Mutating a minibinder against the MutT pyrophosphatase

The target was the 8-oxo-dGTP pyrophosphatase MutT, a NUDIX enzyme from Hyphomicrobiales: MKDDSISSLIGQTEHPPFSAHGFRDLAQWALSHHLDQEGVSHAHHQTPVKDLAWHDGEVLHLKDAAVLIPVIDRGSEASVMLTQRTNHLPSHAGQVAFPGGKVDERDGTAEMAALRETDEETGLTSDFIDVFGQLRPYISSTGYRIFPVLSVVKPGFELKPNPGEVADIFEVPLRFLMDPSNHLRKTAEWRGKTRGYFAMPYGEHYIWGVTAGILRNLYETVYQS

The starting design was a 63-residue minibinder: MWPEDFDSEEFFEEYIFMSVMNEKHLFAHKNGKPTPKEEEEIQEVLQELEKEYEEWKKRKKEQ

Predicted starting complex, target first:
């Protein structure tokens, strides 16, 4: 008999905390806790107007996008799948991103957009993906409202990378991404403006900007006590 | 992220910033510092983005 139900209810998990199952348990606890504290936020989630600025006769238009946060079951130490994007500019193709893209009218939901884009870009089909929640939307400085879709991915899938969309597909340990000592706070000055951003260098990959920002939010939501 | 639908100069300028910085990070992280050829590639990316920006500004004025 498991003696773990009380631990699970207070945010502990019976699984290793950086396994896919541990991640899901901890994330579901955190989302339930946020729901209890932000019951009004759920109403706001269903009211698209709250994410738009309104000025005298002018509405700031955000483009909707969705990304999948694909936490892959690798036993006691899960990984997160990330892509290196292909770009129309030869050297621009190096941006690291979650699988995802713009929400299309045909998608109906951010969840469906994230799953569709993941399949199109990587060949990872929804048969392997268990979607279980979402983080709060991330507003990019480029005018996107990005819905981060939480998931666990079963092992045994076969990837079919789309070279028109991605240059590379790789995995990063969840533990590395959820360790705040790897979250470098950087600033850069560009044309008289100073901008702050997170960077999470891993091997040959420089995870930064929007992707690092979403990962930082994931850390703050699920693992930061 | 592709710039065709930006609604403001600020959004487009942020896209240019992110694109140029990504190129700089990629070369610096991979190689320590850009080679002269890589520096030229960064400048070519910036020039193309500036050209797209000027064209975008013209289209927004005509709307």
């Amino acid at each position: 008999m498991k003696d773990d139900s009380i631990s699970s209810l207070i945010g502990q998990t019976e699984h290793p905390p950086f396994s896919a199952h541990g991640f899901r348990d901890l994330a579901q606890w955190a989302l339930s806790h946020h729901l209890d504290q932000e019951g009004v936020s759920h109403a706001h989630h269903q009211t698209p107007v709250k994410d738009l600025a309104w000025h005298d006769g002018e509405v700031l238009h955000l483009k909707d996008a969705a990304v999948l946060i694909p936490v892959i079951d690798r036993g006691s130490e899960a990984s997160v799948m990330l892509t290196q994007r292909t770009n129309h500019l030869p050297s621009h193709a190096g941006q690291v991103a979650f699988p995802g893209g713009k929400v299309d009218e045909r998608d109906g939901t951010a969840e469906m957009a994230a799953l569709r884009e993941t399949d199109e870009e990587t060949g990872l089909t929804s048969d392997f993906i268990d979607v279980f929640g979402q983080l709060r939307p991330y507003i990019s400085s480029t005018g996107y409202r990005i819905f981060p879709v939480l998931s666990v991915v079963k092992p045994g899938f076969e990837l079919k990378p789309n070279p028109g969309e991605v240059a590379d597909i790789f995995e990063v340990p969840l533990r590395f991404l959820m360790d705040p000592s790897n979250h470098l706070r950087k600033t850069a000055e560009w044309r008289g403006k100073t901008r702050g951003y997170f960077a999470m260098p891993y091997g040959e990959h420089y995870i930064w900007g929007v992707t690092a920002g979403i990962l930082r939010n994931l850390y703050e939501t699920v693992y930061q006590s | 992220m592709w710039p065709e639908d930006f609604d403001s100069e600020e959004f487009f300028e942020e896209y240019i910033f992110m694109s140029v910085m990504n190129e700089k990070h990629l070369f610096a992280h991979k190689n320590g510092k850009p080679t002269p050829k890589e520096e030229e590639e960064i400048q070519e990316v910036l020039q193309e983005l500036e050209k797209e920006y000027e064209e975008w500004k013209k289209r927004k004025k005509e709307q």

The binder's first helix lay across target strands bearing W190, R195, Y197, Y206 and W208, and reached the target's S141 and T142. Its second helix met the target loop holding H88, L89 and H92, while its N-terminal loop ran past target L60 to K63. All structures and binding effects here came from computation, with nothing measured.

It would seem that E to Y at position 14, E to Q at 23 and H to Y at 25 left predicted affinity far lower. Binder E14 had formed a salt bridge with target R195, E23 had rested on target H92, and H25 had hydrogen-bonded to target Y197. The bulkier tyrosines may have fitted poorly, but the variant could not be placed reliably.

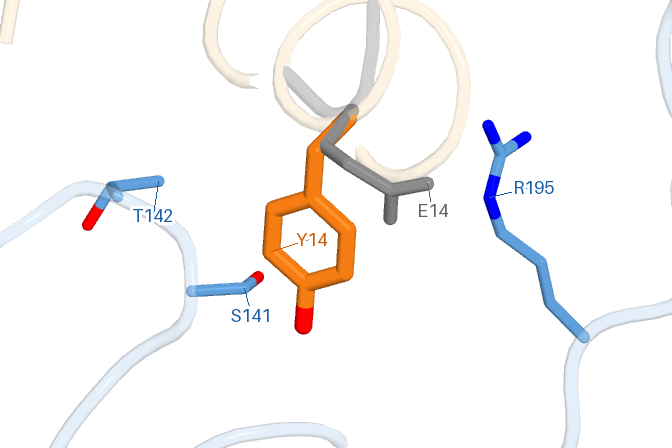
E to Y at position 14 near target S141, T142 and R195, with the old side chain gray, the new one orange and target residues blue. These views use one predicted model apiece and draw its polar contacts as dashes; only those that persist from model to model count as bonds in the text.

Consider V to T at position 20, which worsened modelled binding. The valine had lain against target W190. No dependable complex emerged, but threonine swaps a methyl for a hydroxyl, so this spot probably preferred a nonpolar surface.

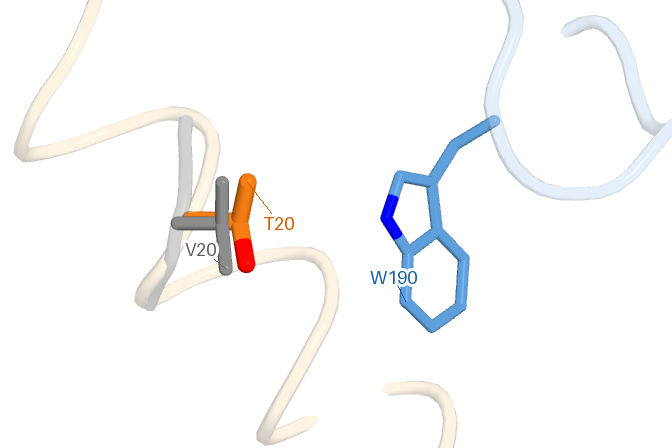
V to T at position 20 beside target W190.

The predicted effect of F to L at position 11, H to M at 25 and V to A at 45 was a reduction in binding. Binder F11 had covered target L60, T142 and G143, H25 had met the aromatic strands, and V45 had touched target H92. Smaller side chains at 11 and 45 may have left gaps, though the new arrangement was uncertain.

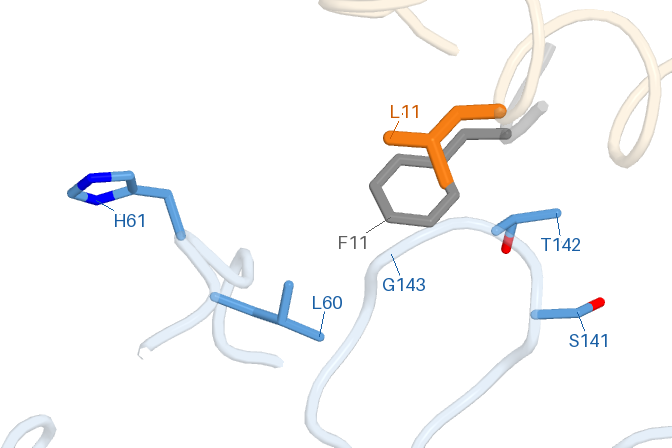
F to L at position 11 near target L60, T142 and G143.

On a quick pass, Y to W at position 15, E to D at 23 and L to A at 49 hurt predicted binding. Binder Y15 had only grazed the target, whereas E23 and L49 had leaned on its H92 and L89. Shortening them could have loosened the hold on that loop, but no trustworthy model showed it.

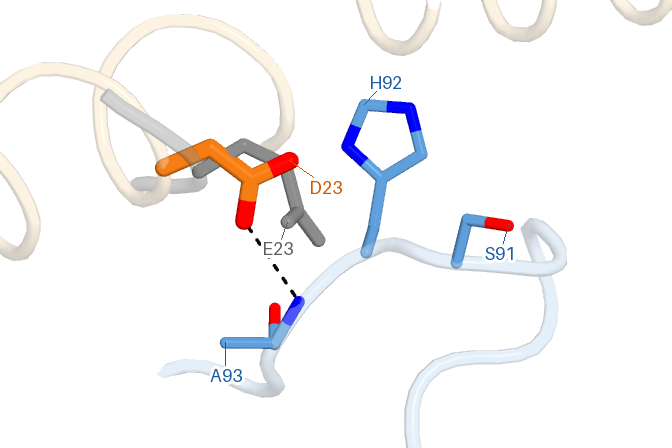
E to D at position 23 beside target S91, H92 and A93.

With D to W at position 7, F to R at 17 and E to H at 23, computed affinity decreased sharply. Binder F17 had sat among target A188, W190 and R195, where arginine would bring like charges together. Repulsion was plausible, but the placement was unresolved and the other mutations could have contributed.

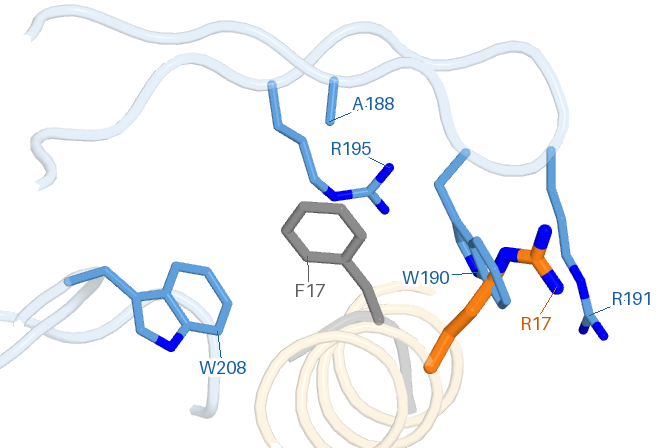
F to R at position 17, overlaid on the earlier pose, near target A188, W190 and R195.

Next came E to Y at position 13, and predicted affinity worsened greatly. The glutamate had paired with target K193, a salt bridge that neutral tyrosine cannot make. Lost charge or added bulk may have been responsible, as the variant had no clear binding mode.

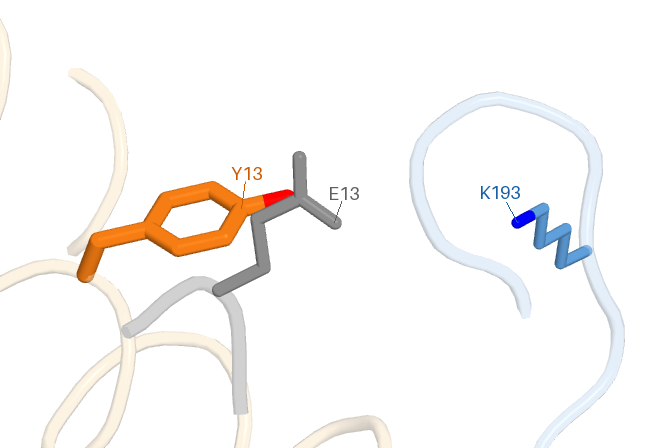
E to Y at position 13 beside target K193.

It appeared that F to L at position 11, E to L at 13 and E to D at 14 left expected affinity much lower. Together they removed the ring facing target L60 and the charge facing target K193, and shortened the reach toward target R195. With no settled complex, their shares could not be separated.

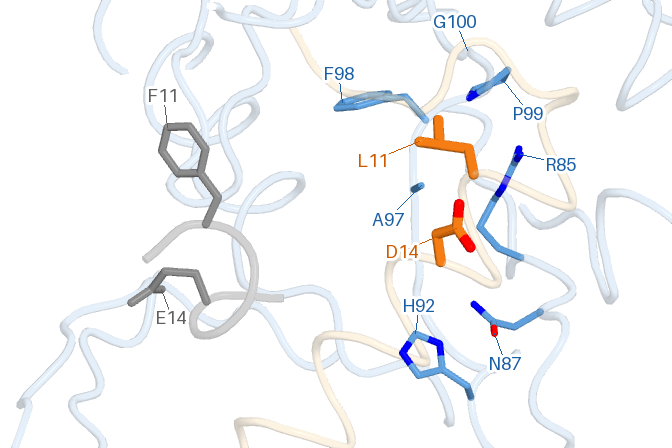
F to L at position 11 and E to D at 14, overlaid on the earlier pose, with target R85, N87, H92 and F98.

Take S to P at position 19, which severely worsened modelled binding. The serine had hardly reached target Q95, so there was little contact to lose. Proline lacks the backbone hydrogen a helix needs and probably distorted the first helix, though the model was inconclusive.

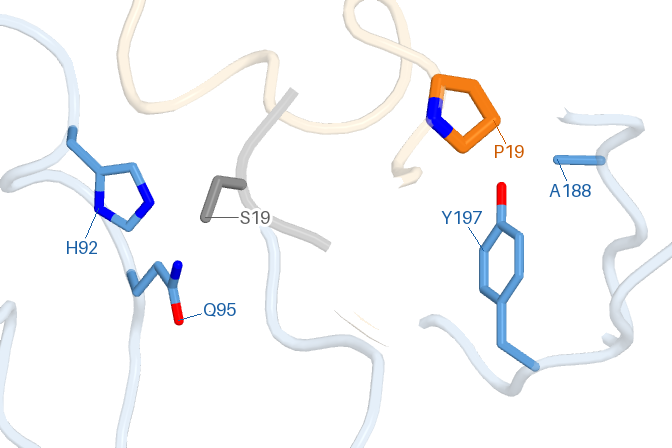
S to P at position 19, overlaid on the earlier pose, with target H92, Q95 and Y197.

The computed effect of D to E at position 7 was a large improvement in binding. The aspartate had only brushed target H61 and K63, while the glutamate formed a salt bridge with K63. One extra methylene apparently brought the same charge within reach. This variant became the current lead.

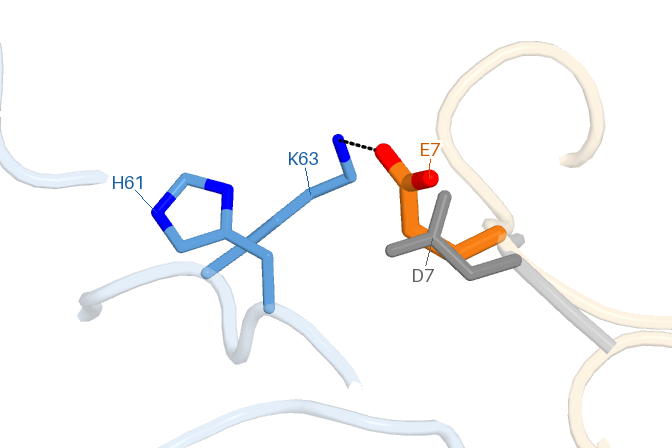
D to E at position 7 beside target H61 and K63.

At a glance, I to V at position 16, L to E at 46 and E to S at 52 badly hurt predicted binding. Binder V16 settled against target W190, and E46 traded the leucine's contact with that ring for a salt bridge to target R191. However, position 52 lost its hydrogen bond to target H88, and binder E7 lost its bridge to K63. The new contacts apparently did not cover those losses.

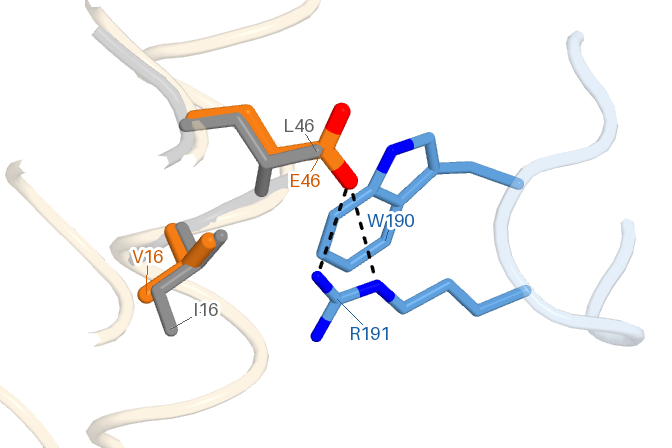
L to E at position 46 and I to V at 16 near target W190 and R191.

For the variant with F to P at position 17, K to R at 24 and E to W at 50, expected affinity fell steeply. Proline replaced the ring against target W190 and risked kinking the helix, while tryptophan removed the charge paired with target R191. Either could have mattered, but no reliable structure was obtained.

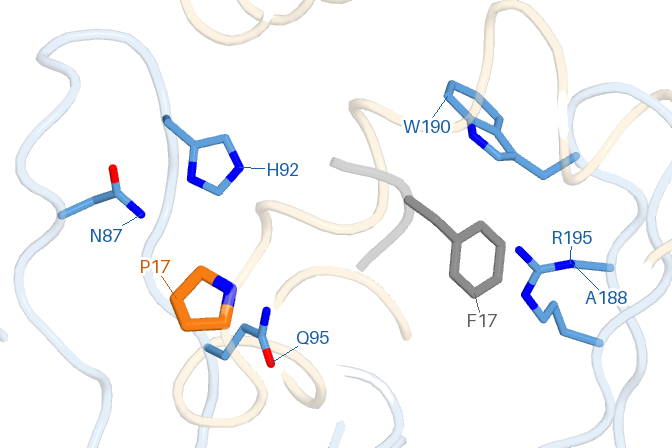
F to P at position 17, overlaid on the earlier pose, with target A188, W190 and R195.

Then came W to D at position 2, E to S at 14 and F to W at 17, and predicted affinity improved. Binder W17 gave up target A188 but kept W190 and R195 and extended to Y197 and W208, as suits a broader ring. Binder S14 hydrogen-bonded to target R195 and the S141 backbone in place of the old salt bridge, while position 2 let go of target K102. The small serine may have made room for the tryptophan, but neither was tested alone. All three mutations entered the current lead.

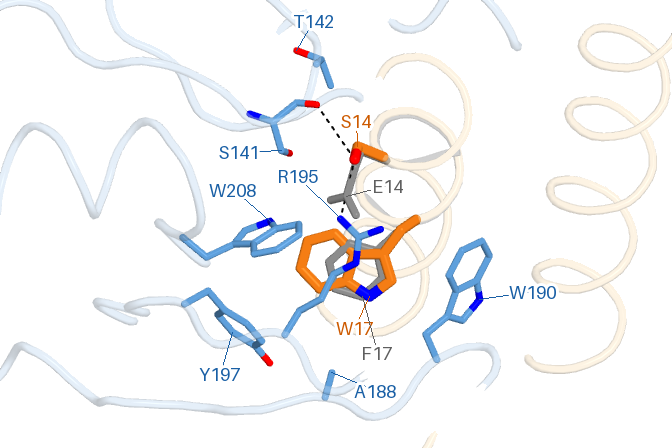
F to W at position 17 and E to S at 14 among target S141, W190, R195, Y197 and W208.

It would seem that M to I at position 18 left modelled affinity far lower. The methionine had touched target Q95 and W208. Isoleucine is also hydrophobic but branches close to the backbone, so shape may have been the problem, although the variant's position was indeterminate.

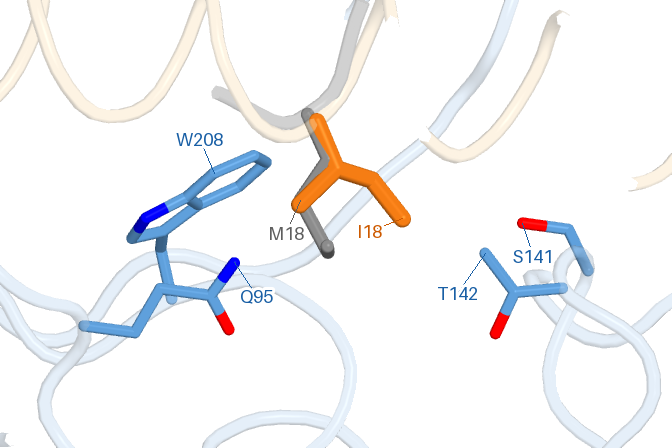
M to I at position 18 near target Q95, T142 and W208.

Consider E to D at position 7, N to S at 22 and E to P at 23, which greatly worsened predicted binding. In the current lead, these residues had hydrogen-bonded to the target: E7 to the H61 backbone, N22 to W208 and the G94 backbone, and E23 to H92. Shorter side chains and a helical proline plausibly broke those bonds, though no credible complex confirmed it.

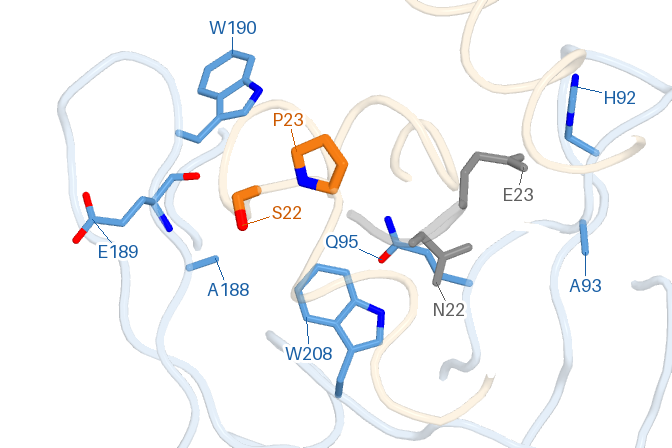
N to S at position 22 and E to P at 23, overlaid on the earlier pose, with target H92, Q95 and W208.

The effect of V to R at position 45 on computed binding, judged against the current lead, was about neutral. Contact moved from target L89 and H92 to P90. Binder M21 gained target Y197, but M18 lost Q95 and W208, and N22 lost its bond to G94. The changes seemed to offer no net benefit, and valine stayed.

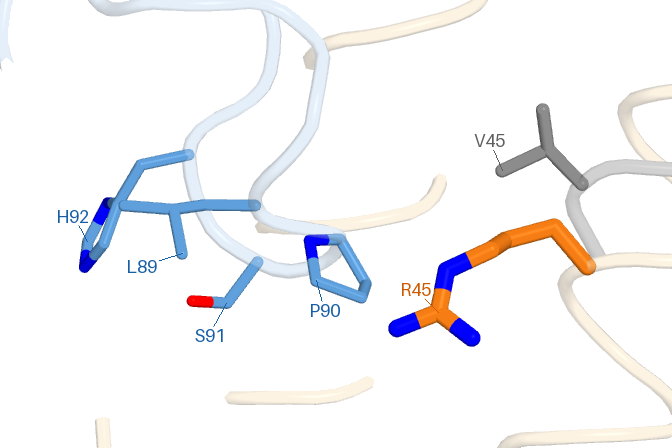
V to R at position 45 beside target L89, P90 and H92.

On a first look, F to L at position 6, S to D at 14 and M to G at 18 hurt expected binding heavily. Binder F6 had only skimmed target T142, but S14 had bonded to target S141 and R195. Glycine removed the methionine's side chain and tends to weaken helices, a possible cause that the ambiguous model could not establish.

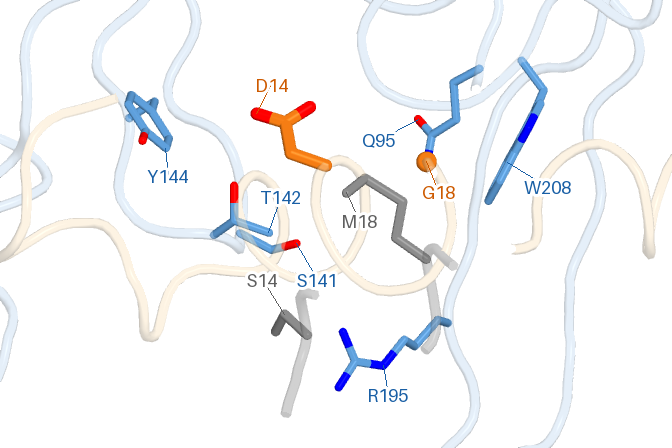
S to D at position 14 and M to G at 18, overlaid on the earlier pose, with target S141, R195 and W208.

With E to T at position 7, W to R at 17 and S to A at 19, predicted affinity decreased markedly. Threonine lacked the glutamate's charge and reach, and arginine again replaced a ring beside target R195. Both seemed likelier causes than the lightly engaged position 19, but the binding geometry remained unknown.

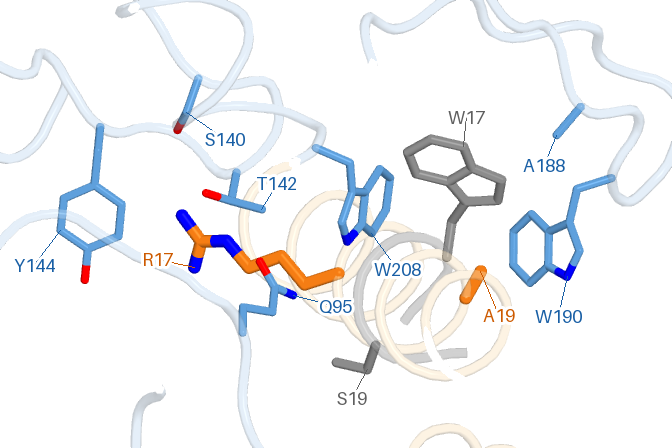
W to R at position 17 and S to A at 19, overlaid on the earlier pose, with target Q95, W190 and W208.

Next were S to T at position 19, H to L at 25 and E to A at 44, and modelled affinity improved. Binder L25 lost the hydrogen bond to target Y197 but still nestled against Y197, Y206 and W208, an aromatic surface that suits leucine. Binder T19 only grazed the target and A44 had no lasting contact, though alanine may have steadied its helix. Binder M18 shifted from target Q95 and W208 to T142. No mutation could be credited alone, and all three were kept.

That variant was the best overall, with a confidently modelled interface and far better predicted binding than the start: MDPEDFESEEFFESYIWMTVMNEKLLFAHKNGKPTPKEEEEIQAVLQELEKEYEEWKKRKKEQ

Wait-free of any experimental check, its advantage remained a prediction.

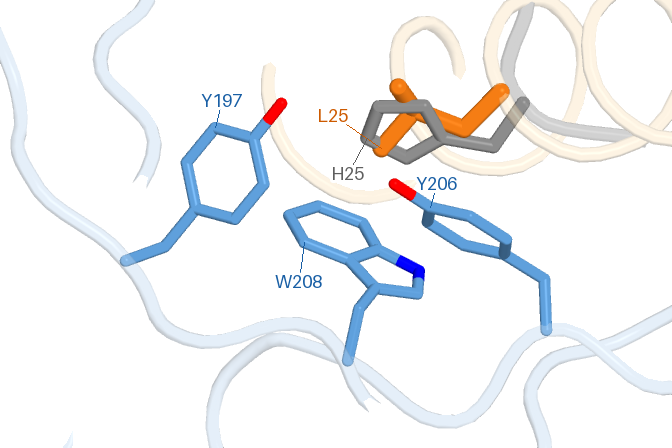
H to L at position 25 against target Y197, Y206 and W208.



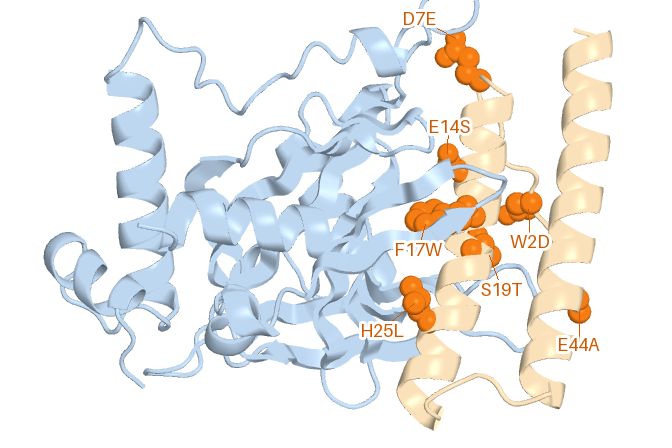
The whole final complex, with the target pale blue, the binder pale orange and side chains that differ from the start as orange spheres.

The predictions favored a first helix with hydrophobic side chains against the target's aromatic strands: tryptophan at binder position 17, valine at 20, methionine at 21 and leucine at 25. Methionine at 18 and phenylalanine at 11 covered the area around target T142. Among polar residues, they favored glutamate at 7 to reach target H61 or K63, glutamate at 13, serine at 14 for target S141 and R195, and asparagine at 22 for target G94 and W208. The second helix retained L49 against target L89, E50 against R191 and E52 against H88.

The predictions disfavored proline in the first helix, threonine at 20, isoleucine at 18 and tyrosine at 13. Arginine at 17 and replacements at 11 or 23 also fared poorly, though only alongside other mutations.